Scientist: The target is a DUF1828 domain-containing protein from Lactobacillus: MNDAELNKISKQGLNWVKDNLKFYRIGPSTIEVETPLIDAFGQKIYCFIMKQDEGYRVSDDSWMLYKLDPMQEDEDFQEAAQDIVLGSGFDYDDQTGEIFQDVTYAELAMMVNNLAQLEVALSFIK

The starting design is an antibody Fv: VH: QVQLQESGPGLVKPSQTLSLTCSFSGFSLDTTGNGVGWIRQPSGKGLEWLAHILYNDDTLYNPSLKSRLTISKDTSKNQVSLKITSVTAADTAVYFCARSISRHLPIVSWGQGTLVTVSS VL: DIQMTQSTSSLSASVGDRVTITCRASQSISGRLNWYQQKPGKAVKLLIYWANLLQSGVPSRFSGSGSGTDYTLTISSLQQEDFATYFCQQSRLRSITFGQGTKLEIK

How does it sit?

Colleague: The structures and outcomes here are all predictions, with no experiments behind them. Numbering runs sequentially along each chain; binder residues are marked VH or VL, and the rest are the target's. CDR-H3 lies against Asp61, Trp63, Tyr66 and Pro70, while CDR-L2 covers Phe41, Gln43 and Lys67. VL Arg32 and VL Arg92 both form salt bridges with Glu32.

Scientist: VL Asn52 hydrogen-bonds to the Phe41 backbone and rests against Gln43. Does glycine in its place strengthen binding?

Colleague: No, predicted binding roughly matches the start, which remains the working design. Glycine only grazes Gln43, but VL Trp50 gains a backbone hydrogen bond there, perhaps compensating.

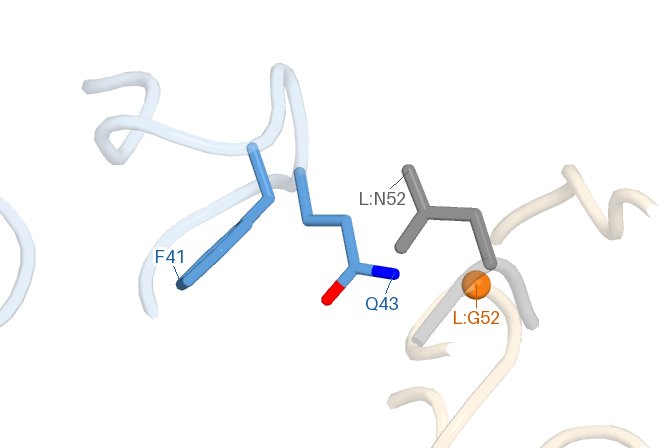
Glycine (orange) in place of VL Asn52 (gray), with target Phe41 and Gln43 (blue). The close-ups each come from a single predicted structure, whose polar contacts are dashed; the description keeps to bonds found in a majority of the models.

Scientist: VH Thr32 contacts Tyr66, Gln95 and Thr96. With asparagine there, and histidines in place of the Glu32 partners VL Arg32 and VL Arg92, would the complex be more or less stable?

Colleague: Less stable, as modelled. The asparagine hydrogen-bonds to Tyr66, but both salt bridges disappear, and VH His104 loses Asp61. Mostly uncharged histidine may suit Glu32 poorly, though this round isolates no single mutation.

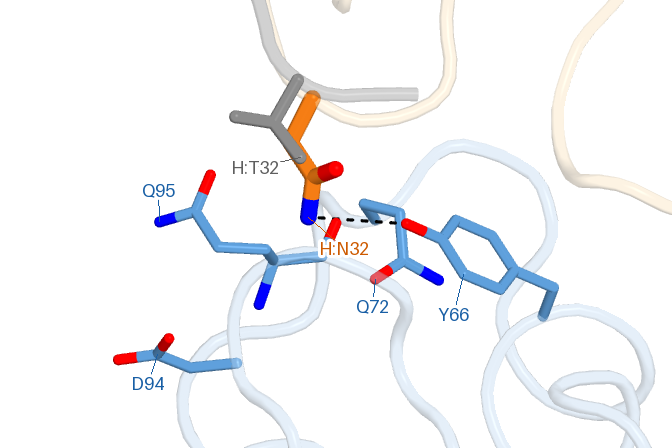
Asparagine in place of VH Thr32 near Tyr66 and Gln95, with the old binder overlaid on the new pose.

Scientist: VH Gly33 brushes Tyr66, VL Tyr49 rests on Pro70, and VL Trp50 lies against Trp63 and Lys67. True or false: with valine, leucine and lysine in their respective places, binding suffers.

Colleague: True, it is predicted to bind far less well. No reliable pose emerges. Losing two aromatic rings is a plausible cause, but the valine could contribute.

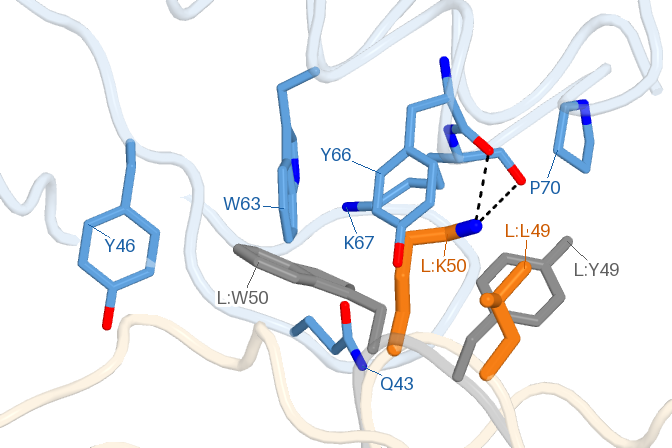
Lysine in place of VL Trp50 and leucine in place of VL Tyr49, near Trp63, Lys67 and Pro70.

Scientist: Rate threonine in place of VL Arg92, which pairs with Glu32.

Colleague: Most likely harmful, by the prediction. Threonine makes no lasting contact, and the pose shifts. It is probably too short to reach Glu32.

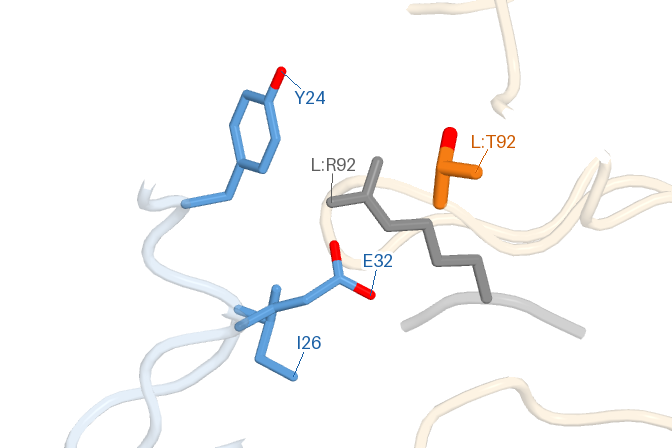
Threonine in place of VL Arg92, near Tyr24, Ile26 and Glu32.

Scientist: VH Arg103 bonds to Asp61 and Ser62, while VL Ser30 and VL Arg32 bond to Glu32. Would ordering phenylalanine in place of both arginines, and glycine in place of the serine, give me a better binder?

Colleague: No, an equivalent one is expected. The rings settle against Asp61 and Tyr46, respectively. The pose shifts, shedding some VH contacts, while VL Arg92 reaches Glu34 and VH His104 meets Phe48. Gains may balance losses.

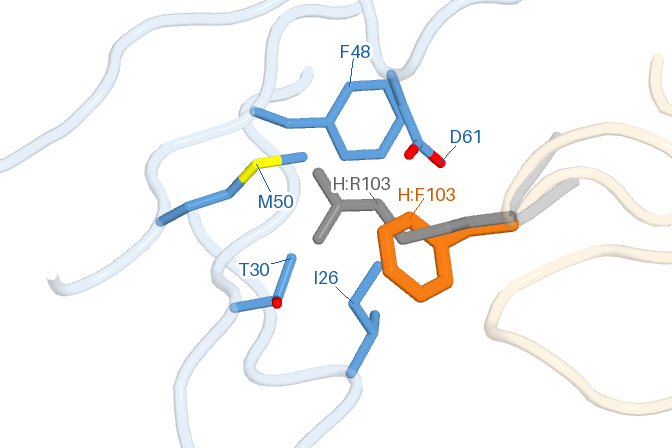
Phenylalanine in place of VH Arg103 near Phe48 and Asp61, with the old binder overlaid on the new pose.

Scientist: Is aspartate in place of VL Tyr49, the framework residue against Pro70, an improvement?

Colleague: No, it's a large predicted step backward, with no dependable pose. A short, charged side chain probably cannot replace a ring against proline's nonpolar surface.

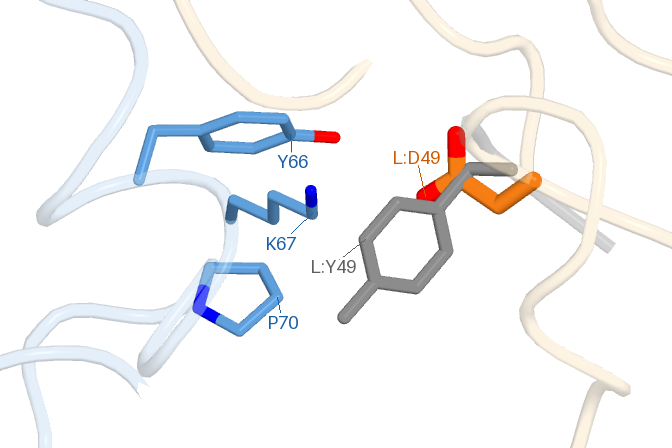
Aspartate in place of VL Tyr49, near Tyr66, Lys67 and Pro70.

Scientist: VL Leu93 leans on Ile26. Does aspartate in its place bring stronger binding?

Colleague: Yes, stronger binding is predicted, and this becomes the working design. The aspartate has no persistent target contact, so its own contacts don't explain the gain. VL Trp50 and VL Asn52 add hydrogen bonds to Gln43, suggesting an indirect effect.

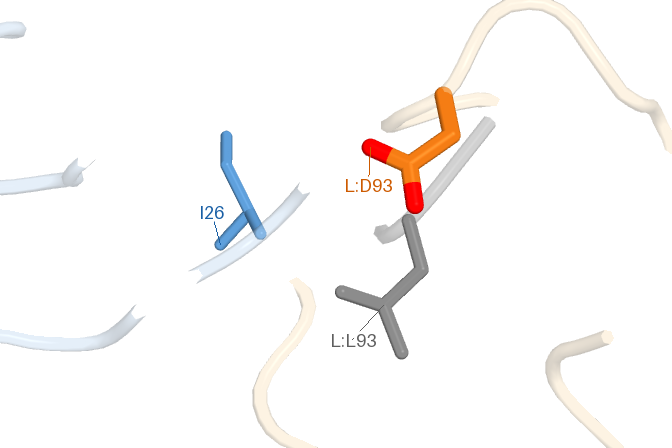
Aspartate in place of VL Leu93, near Ile26.

Scientist: VH Arg103 holds Asp61 and Ser62, VH His104 touches Asp61 and Trp63, and VL Arg94 has no regular partner. With tyrosine, phenylalanine and glutamine in their respective places, would the complex be more or less stable?

Colleague: Less stable, in the model. The pose moves, both rings reach Phe48, and the glutamine meets Ile26. That packing apparently fails to repay the lost bonds to Asp61.

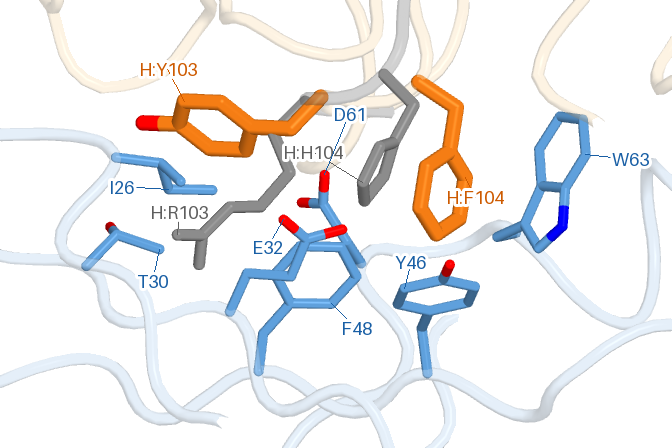
Tyrosine in place of VH Arg103 and phenylalanine in place of VH His104 near Phe48, Asp61 and Trp63, with the old binder overlaid on the new pose.

Scientist: VH Tyr55 bonds to the Gln95 backbone, VH Ile101 touches Pro70, and VL Leu53 sits against Phe41 and Lys67. True or false: with glutamine, leucine and tyrosine in their respective places, binding falls below the working design's.

Colleague: True, predicted binding is far weaker. The leucine adds Tyr66 and Met71, and the new tyrosine bonds to Asp39, but the glutamine lets go of Gln95 and VH Ser102 leaves Tyr66. These mixed changes don't explain so large a drop.

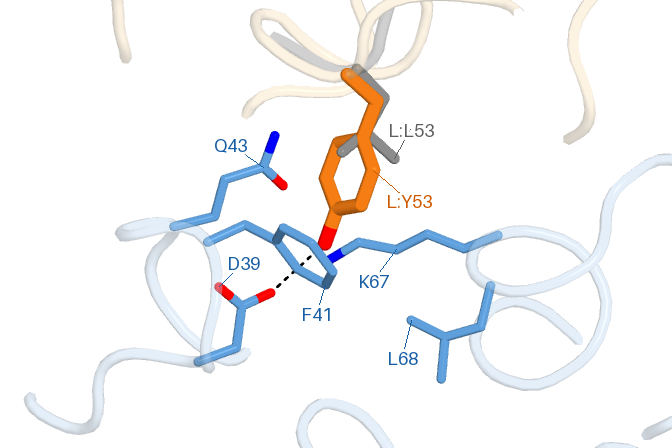
Tyrosine in place of VL Leu53, near Asp39, Phe41 and Lys67.

Scientist: VH Ser102 touches Tyr66, VH His104 holds Asp61 and Trp63, and VL Tyr49 covers Pro70. Rate leucine in place of both VH residues, with valine in place of the tyrosine.

Colleague: Very harmful, the prediction suggests. VH Leu102 fits against Ser62 and Tyr66, but the other two new residues disengage, and VH Ile101 loses Pro70. Those losses probably dominate.

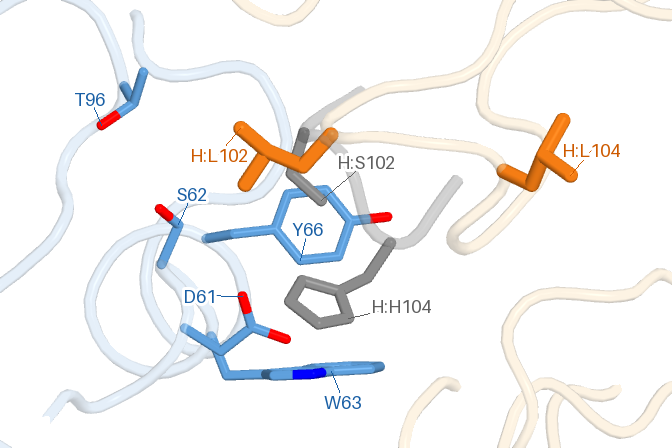
Leucines in place of VH Ser102 and VH His104, near Asp61, Ser62, Trp63 and Tyr66.

Scientist: VL Arg92 now touches Ile26 as well as Glu32. Would ordering leucine in its place give me a better binder?

Colleague: No, a far worse one is expected. Leucine only skims Glu32, and its inability to bond with a carboxylate is the likely problem.

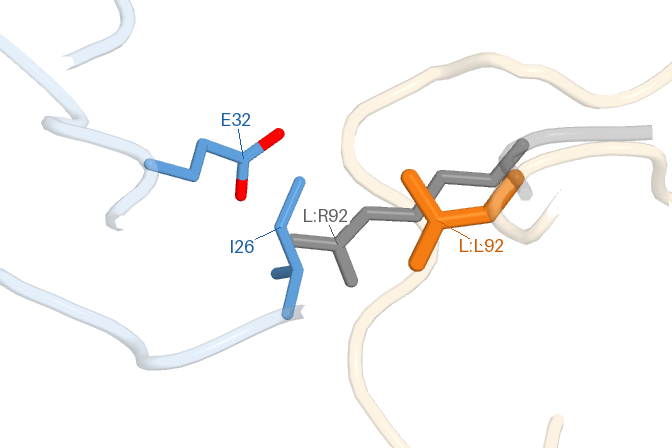
Leucine in place of VL Arg92, near Ile26 and Glu32.

Scientist: VL Ser30 hydrogen-bonds to Glu32 and touches Tyr46. Is leucine in its place an improvement?

Colleague: No, it's a big step backward in the model, leaving no trustworthy pose. A bulky, nonpolar group may fit badly beside Glu32.

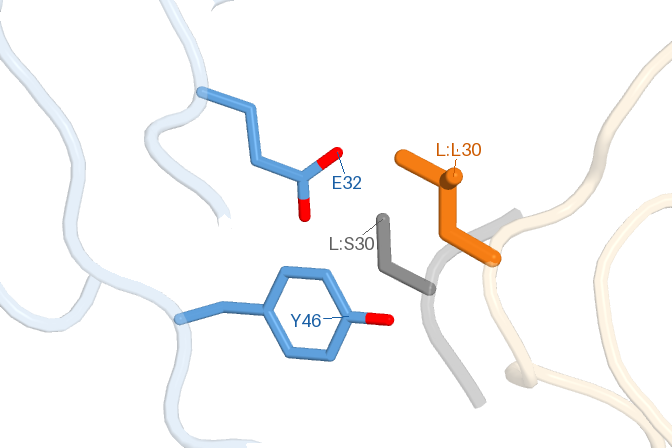
Leucine in place of VL Ser30, near Glu32 and Tyr46.

Scientist: VL Asn52 bonds to Gln43 and the Phe41 backbone. Does histidine in its place strengthen binding?

Colleague: No, predicted binding weakens sharply, and the placement becomes uncertain. Since glycine is tolerated here, the ring's bulk seems a likelier cause than lost hydrogen bonds.

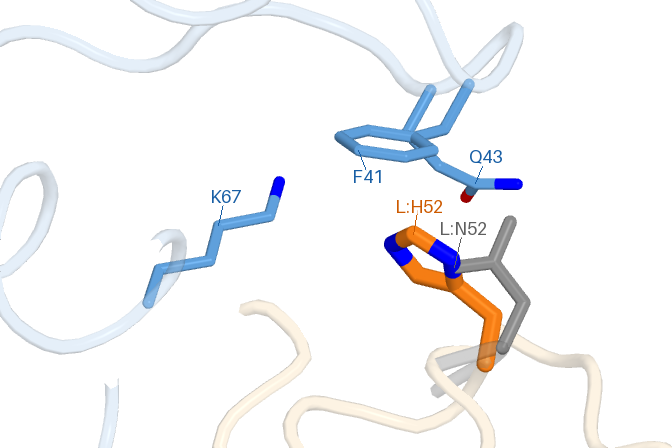
Histidine in place of VL Asn52, near Phe41, Gln43 and Lys67.

Scientist: VH Pro106 has no consistent target contact. With leucine in its place, would the complex be more or less stable?

Colleague: More stable, as computed, so the mutation joins the working design. Leucine just brushes Pro70, and VL Arg32 gains Tyr46. Removing proline's backbone constraint may let CDR-H3 settle better.

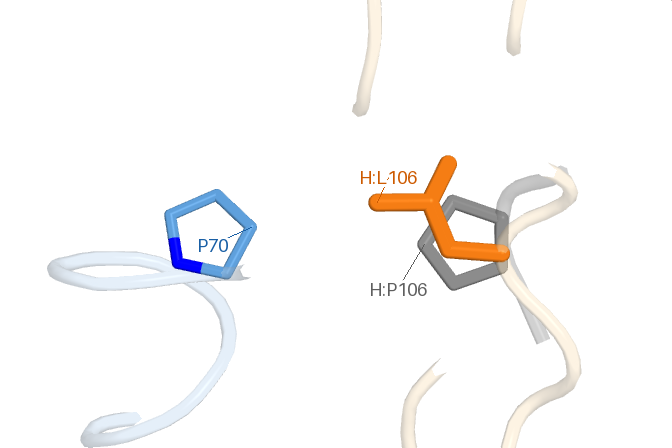
Leucine in place of VH Pro106, near Pro70.

Scientist: True or false: with aspartate in place of VL Ser30, which contacts Glu32 and Tyr46, the design binds less well.

Colleague: True, according to the prediction. Aspartate keeps Tyr46 but sits close to Glu32 and Glu34, which probably repel it. VL Arg32 also loses Tyr46.

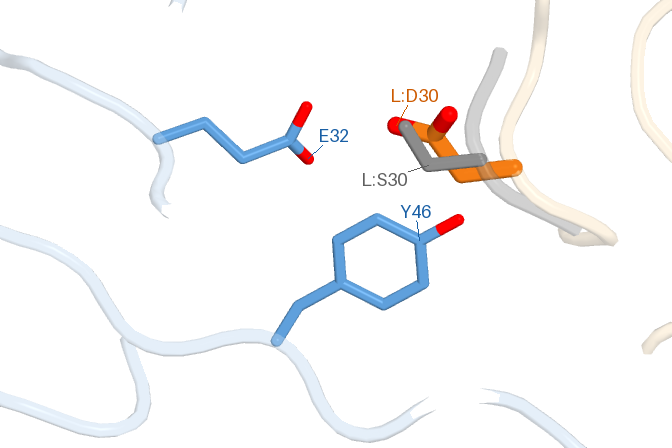
Aspartate in place of VL Ser30, near Glu32 and Tyr46.

Scientist: Rate tyrosine in place of VL Arg92, the salt-bridge partner of Glu32.

Colleague: Most likely neutral for predicted binding, so the working design stays. Tyrosine lies against Glu32 and hydrogen-bonds to it, suggesting that reach and a hydrogen-bond donor matter more here than charge.

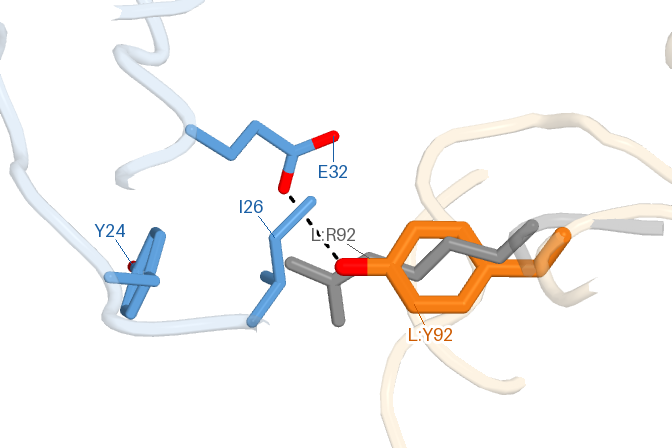
Tyrosine in place of VL Arg92, near Tyr24, Ile26 and Glu32.

Scientist: VH Ser102 rests on Tyr66, while VL Ser30 and VL Arg92 bond to Glu32. Would ordering arginine, asparagine and tyrosine in their respective places give me a better binder?

Colleague: Yes, a better one is predicted, and all three carry forward. The asparagine and tyrosine both hydrogen-bond to Glu32. The arginine lies along Leu65, Tyr66 and Gln72, forms a salt bridge with Asp69 and bonds to its backbone. That could explain the gain, although no variant isolates it.

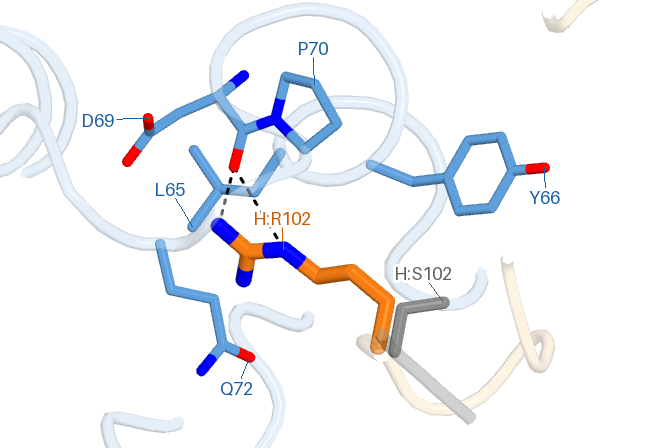
Arginine in place of VH Ser102, near Leu65, Tyr66, Asp69 and Gln72.

Scientist: Which design is best overall?

Colleague: The one from that round, predicted to bind far better than the start, with a confidently modelled interface. It carries VH Arg102, VH Leu106, VL Asn30, VL Tyr92 and VL Asp93.

Its sequence is: VH: QVQLQESGPGLVKPSQTLSLTCSFSGFSLDTTGNGVGWIRQPSGKGLEWLAHILYNDDTLYNPSLKSRLTISKDTSKNQVSLKITSVTAADTAVYFCARSIRRHLLIVSWGQGTLVTVSS VL: DIQMTQSTSSLSASVGDRVTITCRASQSINGRLNWYQQKPGKAVKLLIYWANLLQSGVPSRFSGSGSGTDYTLTISSLQQEDFATYFCQQSYDRSITFGQGTKLEIK

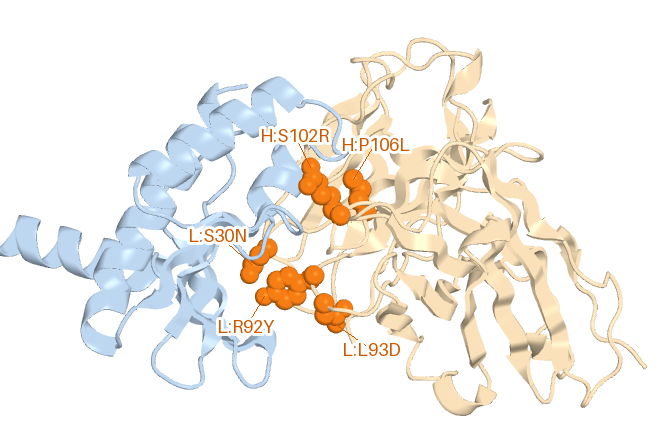
The whole final complex, with the target pale blue, the binder pale orange and side chains that differ from the start as orange spheres.

Scientist: What does this target want from a binder?

Colleague: The predictions favor hydrogen-bond donors around Glu32: compact serine or asparagine at VL 30, and long-reaching arginine or tyrosine at VL 92. They favor aromatic VL Tyr49 and VL Trp50 against the stretch from Trp63 to Pro70. In CDR-H3, they favor leucine over proline at VH 106 and, judging from combined mutations, arginine at VH 102 for Asp69 and histidine at VH 104 for Asp61 and Trp63. Aspartate is preferred to leucine at VL 93, for unclear reasons.

They argue against leucine or negative charge at VL 30, short or nonpolar side chains at VL 92, a bulky ring at VL 52, and giving up the tyrosine at VL 49.